# Editing a minibinder against a Jiangella DUF397 domain-containing protein

Target, a DUF397 domain-containing protein from Jiangella: MDNAEQPVVTPEHIRELWDAGLTGSSHQGQPALCLTADSRVVVSDRVKSGTLVITAAELRNFTRGRFTAQDARQVAWALTEELRHGAAVG

Starting minibinder: SYEEELSRKLRRLKVFLYLIIVKGKDAGKSKEETKKAIKEEYEFEKEQILNYFANASSKSPNPPSPATIKEKAKEVLEIVLKKLDEVFNQ

The two are predicted to dock like this:
Amino acid sequence: MDNAEQPVVTPEHIRELWDAGLTGSSHQGQPALCLTADSRVVVSDRVKSGTLVITAAELRNFTRGRFTAQDARQVAWALTEELRHGAAVG
Amino acid sequence: SYEEELSRKLRRLKVFLYLIIVKGKDAGKSKEETKKAIKEEYEFEKEQILNYFANASSKSPNPPSPATIKEKAKEVLEIVLKKLDEVFNQ
């Protein structure tokens, strides 16, 4: 079963990114959510392959520095919709 | 490159406007209140993008023209407004 047909960003991905951002300054890069070539969404400490979706810094801007379960659902929804319908932006 | 920078800024714009949709819906705002907020944020962010590339032209040649920026930003707004209707009509 191939789960890579359409990308899905889940609230769990967003929480993982948020948590990584709390500790990510110990690495050379900024934690980010990335879309791999097979359409999987992963949290990474740098973009090495695939497409950058959002950085931890951008997530903090979207939530204005606070983070709730509602924020996770809302951001996950917005990113999923953008990834599925936003191919023209690059 | 300027193409990559513009693509990233347009993507950020789209995500921001999508967030206004879901935040308006979750806060119990009407579609018309939410549309007004979307259009206001769109105008503000469009001006920021235009200013960014106007200022950048002194450093590198061939930034995207203001007309191209406005056209692509309007395409983003149209996509977002269609999504707004989808979310609020169901």
């Amino acid at each position: 079963m191939d789960n890579a047909e359409q990308p899905v960003v889940t609230p769990e991905h967003i929480r993982e990114l948020w948590d990584a951002g709390l500790t990510g300054s110990s690495h050379q890069g900024q934690p980010a959510l990335c879309l791999t070539a097979d359409s999987r969404v992963v949290v990474s400490d740098r973009v090495k392959s695939g497409t950058l979706v959002i950085t931890a810094a951008e997530l903090r801007n979207f939530t204005r520095g606070r983070f709730t379960a509602q924020d996770a659902r809302q951001v996950a929804w917005a990113l999923t919709e953008e990834l599925r319908h936003g191919a023209a932006v690059g | 490159s300027y193409e990559e920078e513009l693509s990233r800024k347009l993507r950020r714009l789209k995500v921001f406007l999508y967030l206004i949709i879901v935040k308006g819906k979750d806060a119990g705002k009407s579609k018309e209140e939410t549309k007004k907020a979307i259009k206001e944020e769109y105008e503000f962010e469009k001006e920021q993008i235009l200013n960014y590339f106007a200022n950048a032209s002194s450093k590198s040649p061939n930034p995207p023209s203001p007309a191209t920026i406005k056209e692509k930003a309007k395409e983003v707004l149209e996509i977002v407004l269609k999504k707004l209707d989808e979310v609020f009509n169901q």

All structures here were computed, as was every call on whether binding rose, fell or held steady; nothing was measured.

## 1. K83Y + V87R

On the binder's third helix, Lys83 formed a salt bridge with the target's Glu81, and Val87 rested against target Trp77. Following K83Y + V87R, the binder was predicted to bind less tightly, so the starting design remained the current lead. Tyr83 touched both target residues and hydrogen-bonded to Glu81, while Arg87 found no lasting partner. Losing the charge pair, the valine contact or both probably outweighed what tyrosine added.

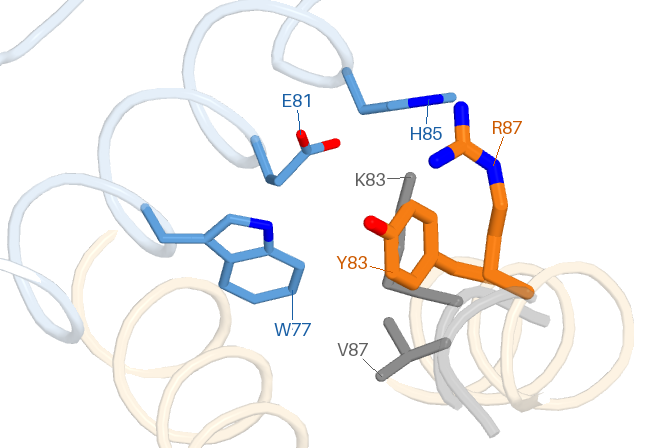
K83Y + V87R near target Trp77, Glu81 and His85, with old side chains gray, new ones orange and target residues blue. Dashes in these pictures mark polar contacts in a single prediction; a bond that most other predictions lack is treated as absent in the text.

## 2. R8E + L10M

On the binder's first helix, Arg8 lay against Leu52 in a target strand, while Leu10 had no regular contact. The computed verdict was unchanged binding, and neither edit was kept. Met10 stayed off the interface, and Glu8 sat near the target's equally negative Glu58, apparently at little cost.

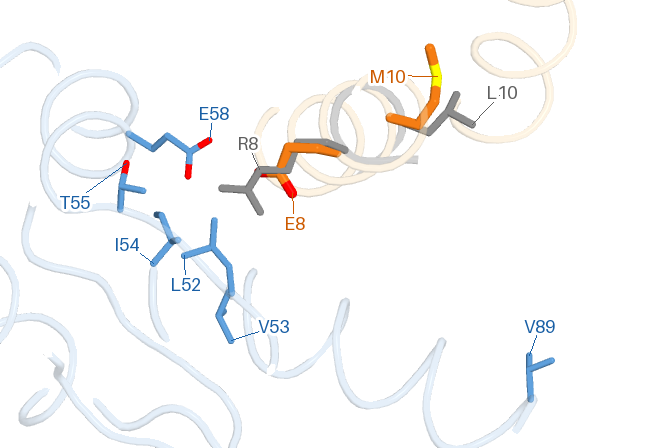
R8E + L10M with target Leu52, Val53 and Glu58.

## 3. R12L + K14M

Also on the first helix, Arg12 only grazed the target's Phe62, and Lys14 leaned on target Glu82. R12L + K14M was expected to improve binding, and this mutant became the current lead.

Leu12 settled against target Glu58, and Met14 against Glu82 and His85. The binder's Val15 also gained contact with target Ala78, and its Ile79 with His85. Neither old residue had formed a salt bridge with the target, so nonpolar replacements plausibly buried more surface at little cost. Which edit mattered more was unresolved.

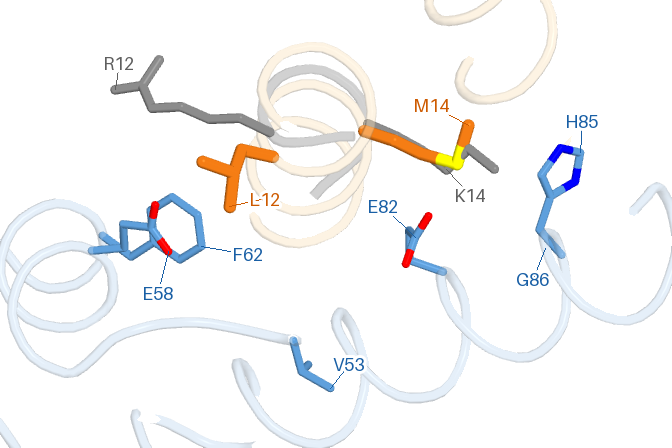
R12L + K14M with target Glu58, Phe62, Glu82 and His85.

## 4. R11I + L19N

The binder's Arg11 hydrogen-bonded to the backbone of target Leu52 and paired with Glu82. Two helical turns along, Leu19 nestled against target Phe62, Gln74 and Val75. Modelled with the target, this mutant seemed a far weaker binder and was dropped. It could not be placed reliably, leaving no contacts to read. Polar asparagine in a largely hydrophobic patch was a plausible cause, though the arginine's bonds were removed too.

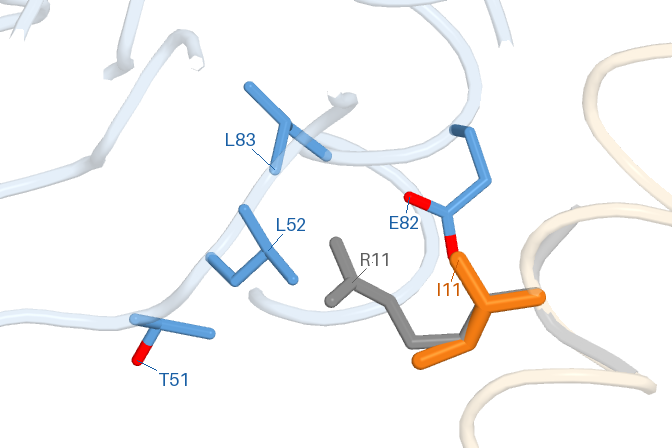
R11I overlaid on the current lead's pose, with target Leu52 and Glu82.

## 5. S7K + V15I

The binder's Ser7 was off the interface, whereas Val15 sat among target Phe62, Ala78, Leu79 and Glu82. The prediction for S7K + V15I: no change in binding, so the current lead stood. Lys7 found no partner, and Ile15 kept the valine's neighbours except Ala78. The site seemed to accept an extra carbon without rewarding it.

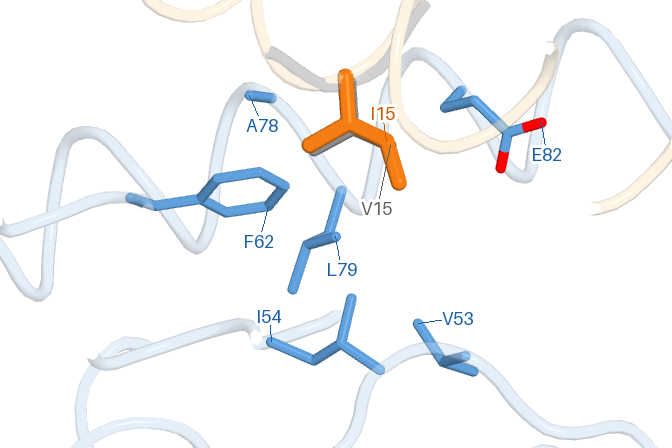
V15I among target Phe62, Ala78, Leu79 and Glu82.

## 6. R11E + E41R

This mutant reversed the charges of Arg11, which bonded to target Leu52 and Glu82, and of Glu41, off the interface on the second helix. Following both edits, the binder was predicted to bind about as tightly as the current lead, which was retained.

Glu11 sat near the negative Glu82, and Arg41 stayed clear of the target. The binder's Ile21 gained target Trp77, while Val15 lost Ala78. Arg11's bonds evidently counted for less than their appearance suggested, casting more suspicion on L19N in mutant 4.

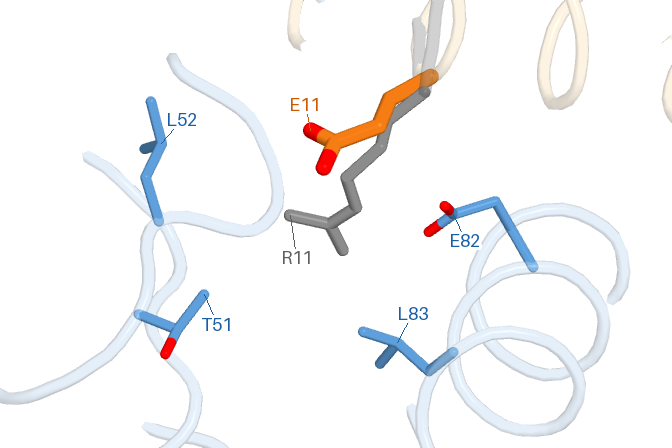
R11E beside target Leu52 and Glu82.

## 7. Y18R + I79V

Tyr18, on the binder's first helix, spanned target Trp77, Ala78, Glu81 and Glu82, and Ile79, on its third, touched target His85. The computed verdict was unchanged binding, and the edits were set aside.

Neither new residue held a contact, and the binder repositioned. Its Lys9 paired with target Glu58, and its Leu12 and Phe16 met Ile54. These gains may have offset the losses, which included Arg11's backbone bond and Met14's contact with target Glu82.

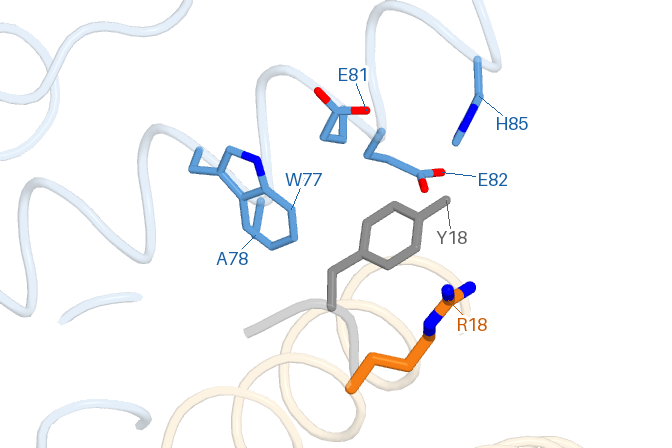
Y18R with target Trp77, Ala78, Glu81 and Glu82.

## 8. L12I + D26G

On the first helix, Leu12 rested on target Glu58, and Asp26 hydrogen-bonded to target Gln74. The pair was expected to weaken binding and was discarded. Ile12 only brushed target Ile54 and Glu58, Gly26 offered no contact, and Val15 lost target Ala78. Isoleucine's branch near the backbone may have fitted poorly, but the lost hydrogen bond or glycine's flexibility could equally have been responsible.

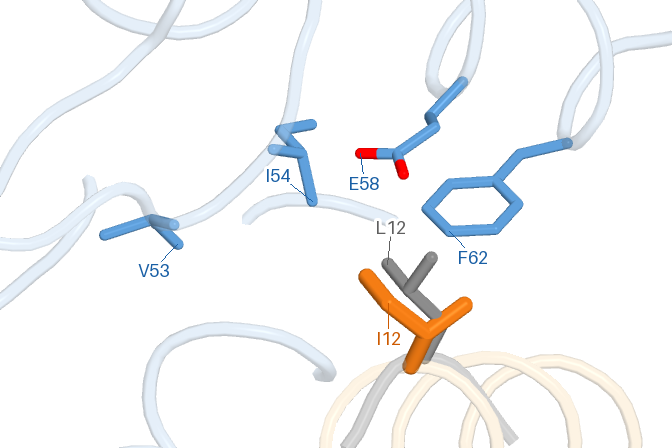
L12I near target Ile54, Glu58 and Phe62.

## 9. R8L + M14F

In the current lead, Arg8 hydrogen-bonded to the backbone of target Leu52 and Val53 and formed a salt bridge with Glu58. Met14 lay against target Glu82 and His85. This mutant looked a much weaker binder in the model and was not kept. No trustworthy arrangement of the complex emerged. Leucine could not make the arginine's polar bonds, and a rigid phenyl ring may not have fitted where flexible methionine had.

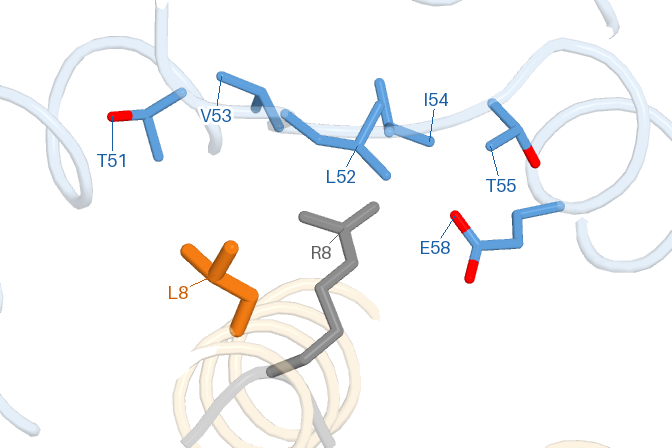
R8L beside target Leu52, Val53 and Glu58.

## 10. R8L + L19I

Here the binder's Arg8, with its bonds to the target strand and Glu58, was changed alongside Leu19, which touched target Phe62, Gln74 and Val75. The prediction: a worse binder, leaving the current lead in place.

Leu8 retained only target Leu52, Ile19 retained only Phe62, and Val15 lost Ala78. Position 19 may therefore depend on leucine's shape as well as its hydrophobicity. The milder drop also hinted that M14F had contributed in mutant 9.

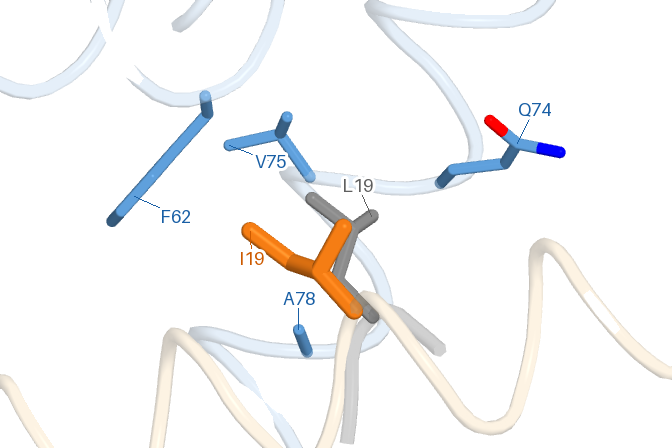
L19I with target Phe62, Gln74, Val75 and Ala78.

## 11. Y18F + K23M

The binder's Tyr18 covered target Trp77, Ala78, Glu81 and Glu82, while Lys23 paired with target Asp71 and hydrogen-bonded to Gln74. Following these edits, binding was predicted to stay about level, so neither was adopted. Phe18 kept the tyrosine's partners except Trp77, Met23 merely skimmed Gln74, and Val15 lost Ala78. Both the hydroxyl and the lysine's bonds seemed dispensable, the latter perhaps because water competes for such interactions.

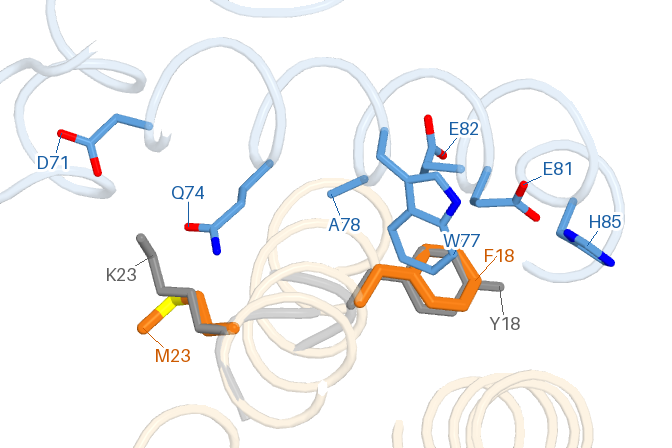
Y18F + K23M with target Asp71, Gln74, Trp77 and Glu81.

## 12. I79Q + V87H

On the third helix, Ile79 touched target His85, and Val87 touched target Trp77. The computed verdict was unchanged binding, and the current lead stayed. Both polar replacements disengaged, and the binder moved much as in mutant 7. Its Lys9 reached target Glu58, and Leu12 and Phe16 reached Ile54, possibly compensating for Arg11's lost backbone bond and Met14's lost contacts.

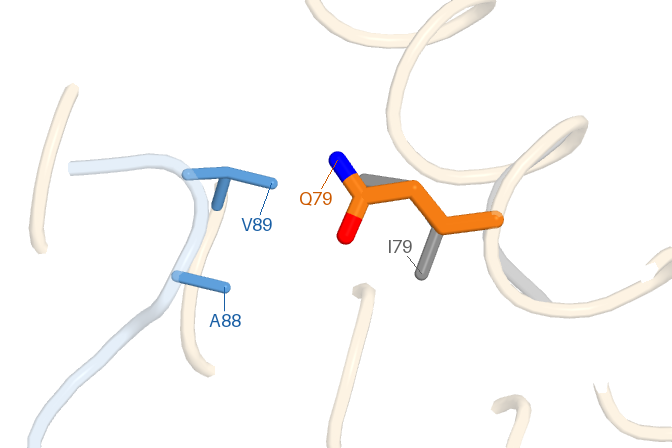
I79Q near target Ala88 and Val89, with the earlier binder overlaid on the new pose.

## 13. R11Y + K23S

These edits replaced the binder's Arg11, bonded to target Leu52 and Glu82, and Lys23, bonded to target Asp71 and Gln74. They were expected to leave binding as it was and were not carried forward. Tyr11 hydrogen-bonded to the backbone of target Val53 and touched Glu82. Ser23 hardly reached Gln74, and Val15 again lost Ala78. Neither salt bridge appeared essential.

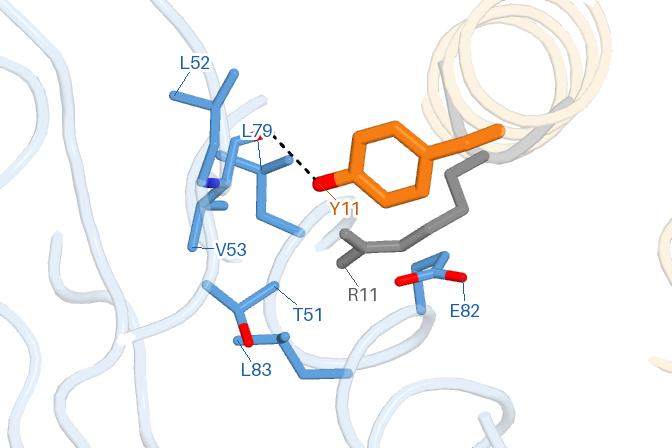
R11Y with target Leu52, Val53 and Glu82.

## 14. Y18F + P66A

The binder's Tyr18 lay across the target helix from Trp77 to Glu82, while Pro66, on its third helix, was off the interface. In the model, this mutant seemed no different as a binder, and the current lead was kept. Phe18 preserved the tyrosine's contacts, and Ala66 made none. Met14 gained target Val89, and Val15 lost Ala78. Again the hydroxyl appeared to add little.

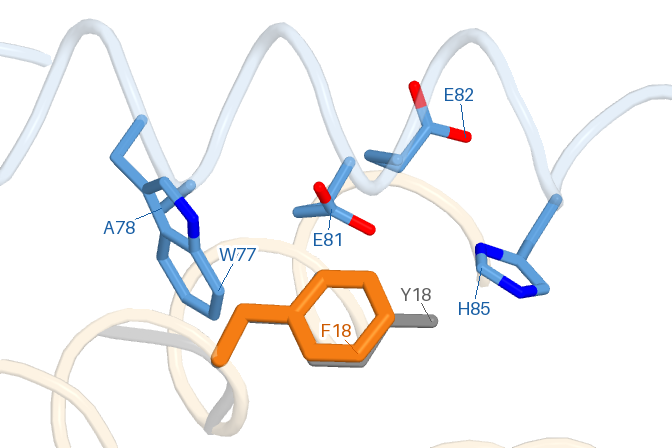
Y18F against target Trp77, Ala78, Glu81 and Glu82.

## 15. R11E + I21G

On the first helix, Arg11 held target Leu52 and Glu82, and Ile21 only just reached target Trp77. The prediction: no change in binding, and so no change of lead.

Glu11 lay near the negative Glu82, Gly21 touched nothing, and the binder sat differently. Met14 traded target Glu82 and His85 for Val89, and Val15 lost Phe62. Lys9 gained target Glu58 and Leu12 gained Ile54, so rearrangement may again have absorbed the losses.

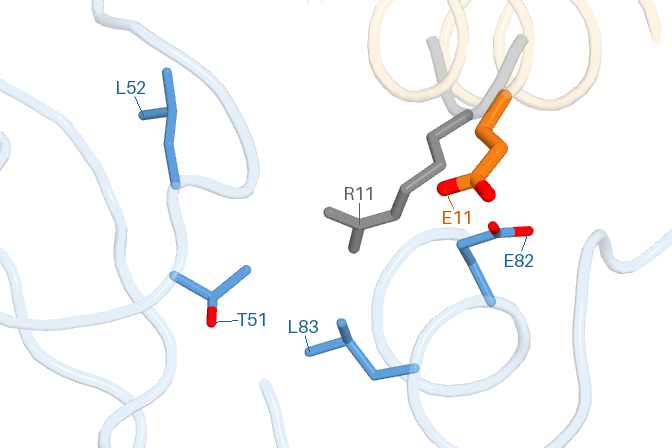
R11E near target Thr51, Leu52 and Glu82.

## 16. F16G + Y18L

On the first helix, Phe16 leaned on target Phe62, and Tyr18 covered target Trp77, Ala78, Glu81 and Glu82. Following F16G + Y18L, the binder was predicted to bind more tightly, and this mutant became the current lead.

Leu18 kept the tyrosine's partners, Gly16 only grazed Phe62, and Val15 lost Ala78, so the contacts did not explain the gain. Shedding bulky rings may have let the helix seat more comfortably, but neither edit was tested alone.

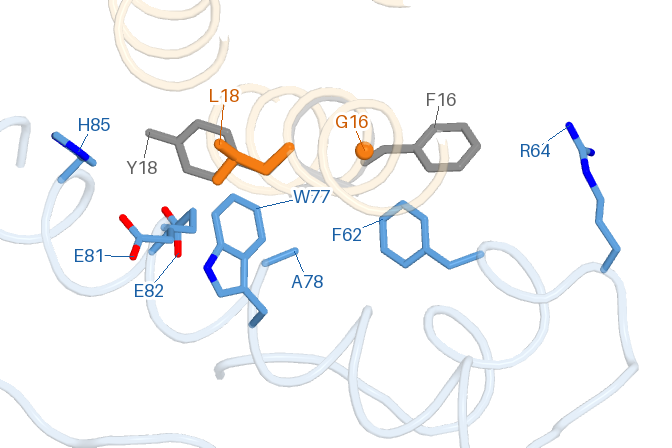
F16G + Y18L with target Phe62, Trp77, Ala78, Glu81 and Glu82.

## 17. L12I + L18I

The binder's Leu12 now touched target Glu58 and Phe62, and Leu18 touched target Trp77, Ala78, Glu81 and Glu82. The computed verdict was reduced binding, so both leucines stayed. The isoleucines met the same partners, leaving no obvious explanation. Branching near the backbone may have worsened the fit or the helix's stability, and L12I had also featured in the decline of mutant 8.

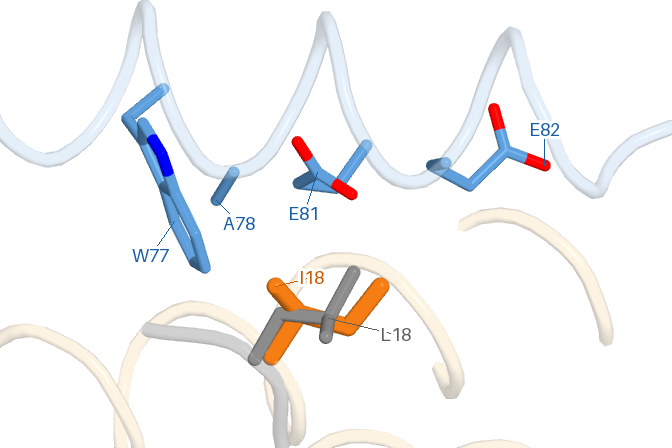
L18I against target Trp77, Ala78, Glu81 and Glu82.

## 18. V22A + E47K

Val22, on the binder's first helix, touched target Gln74 and Trp77, while Glu47, on its second, was off the interface. The pair was expected to leave binding as it was and was not adopted. Ala22 reached the same partners and Lys47 none, although Leu19 lost target Ala78. A methyl group seemed sufficient at position 22.

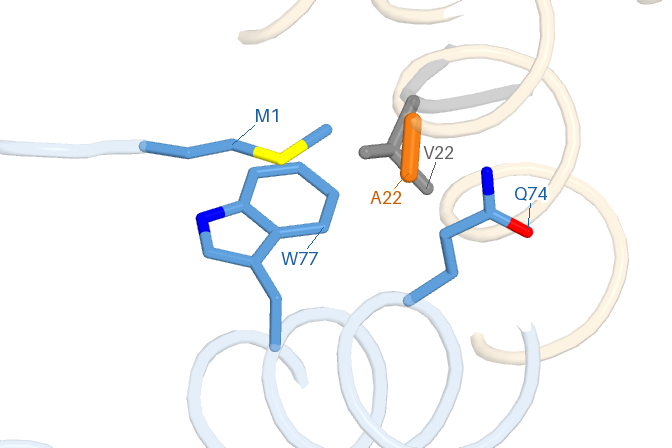
V22A beside target Gln74 and Trp77.

## 19. L19E + V22A

The binder's Leu19 sat among target Phe62, Gln74, Val75 and Ala78, with Val22 nearby against Gln74 and Trp77. Modelled with the target, this mutant seemed a weaker binder and was discarded. Glu19 kept only Gln74, Ala22 kept the valine's partners, and Leu12 lost target Phe62. Since V22A had been tolerated in mutant 18, the likelier cause was a carboxylate in a hydrophobic patch.

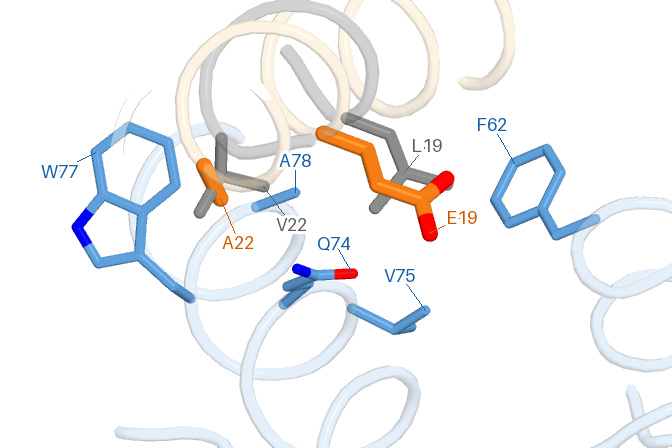
L19E + V22A with target Phe62, Gln74, Val75, Trp77 and Ala78.

## The resulting design

The best design was mutant 16, carrying R12L + K14M + F16G + Y18L. It was predicted to bind better than the start, with a confidently modelled interface.

Final sequence: SYEEELSRKLRLLMVGLLLIIVKGKDAGKSKEETKKAIKEEYEFEKEQILNYFANASSKSPNPPSPATIKEKAKEVLEIVLKKLDEVFNQ

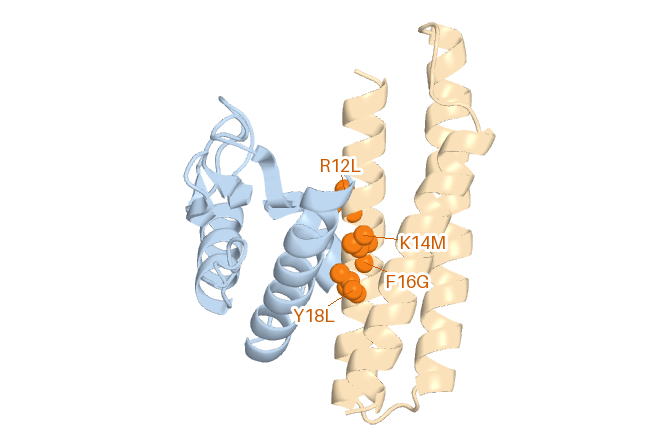
The whole final complex, with the target pale blue, the binder pale orange and side chains that differ from the start as orange spheres.

## What this target wants from a binder

The predictions favored a first helix presenting moderately sized nonpolar side chains to the target's Phe62 and its helix from Gln74 to His85. Leu19 had the strongest case, since every mutant replacing it fared worse, whether with asparagine, glutamate or isoleucine, though always alongside another edit. Position 15 accepted valine or isoleucine, and position 22 valine or alanine. Leu12 with Met14, and Gly16 with Leu18, were favored as pairs.

Polar contacts were more negotiable. The binder's Arg11 and Lys23 could be replaced without predicted loss. Arg8 was replaceable in the starting design, but once it bonded to the target's strand and Glu58, both mutants with leucine there declined. Asp26, facing target Gln74, and Lys83, facing target Glu81, were changed only in unfavorable pairs, so keeping them would be prudent.

The predictions argued against polar residues at binder position 19 and, more tentatively, against isoleucine at 12, 18 or 19 and phenylalanine at 14.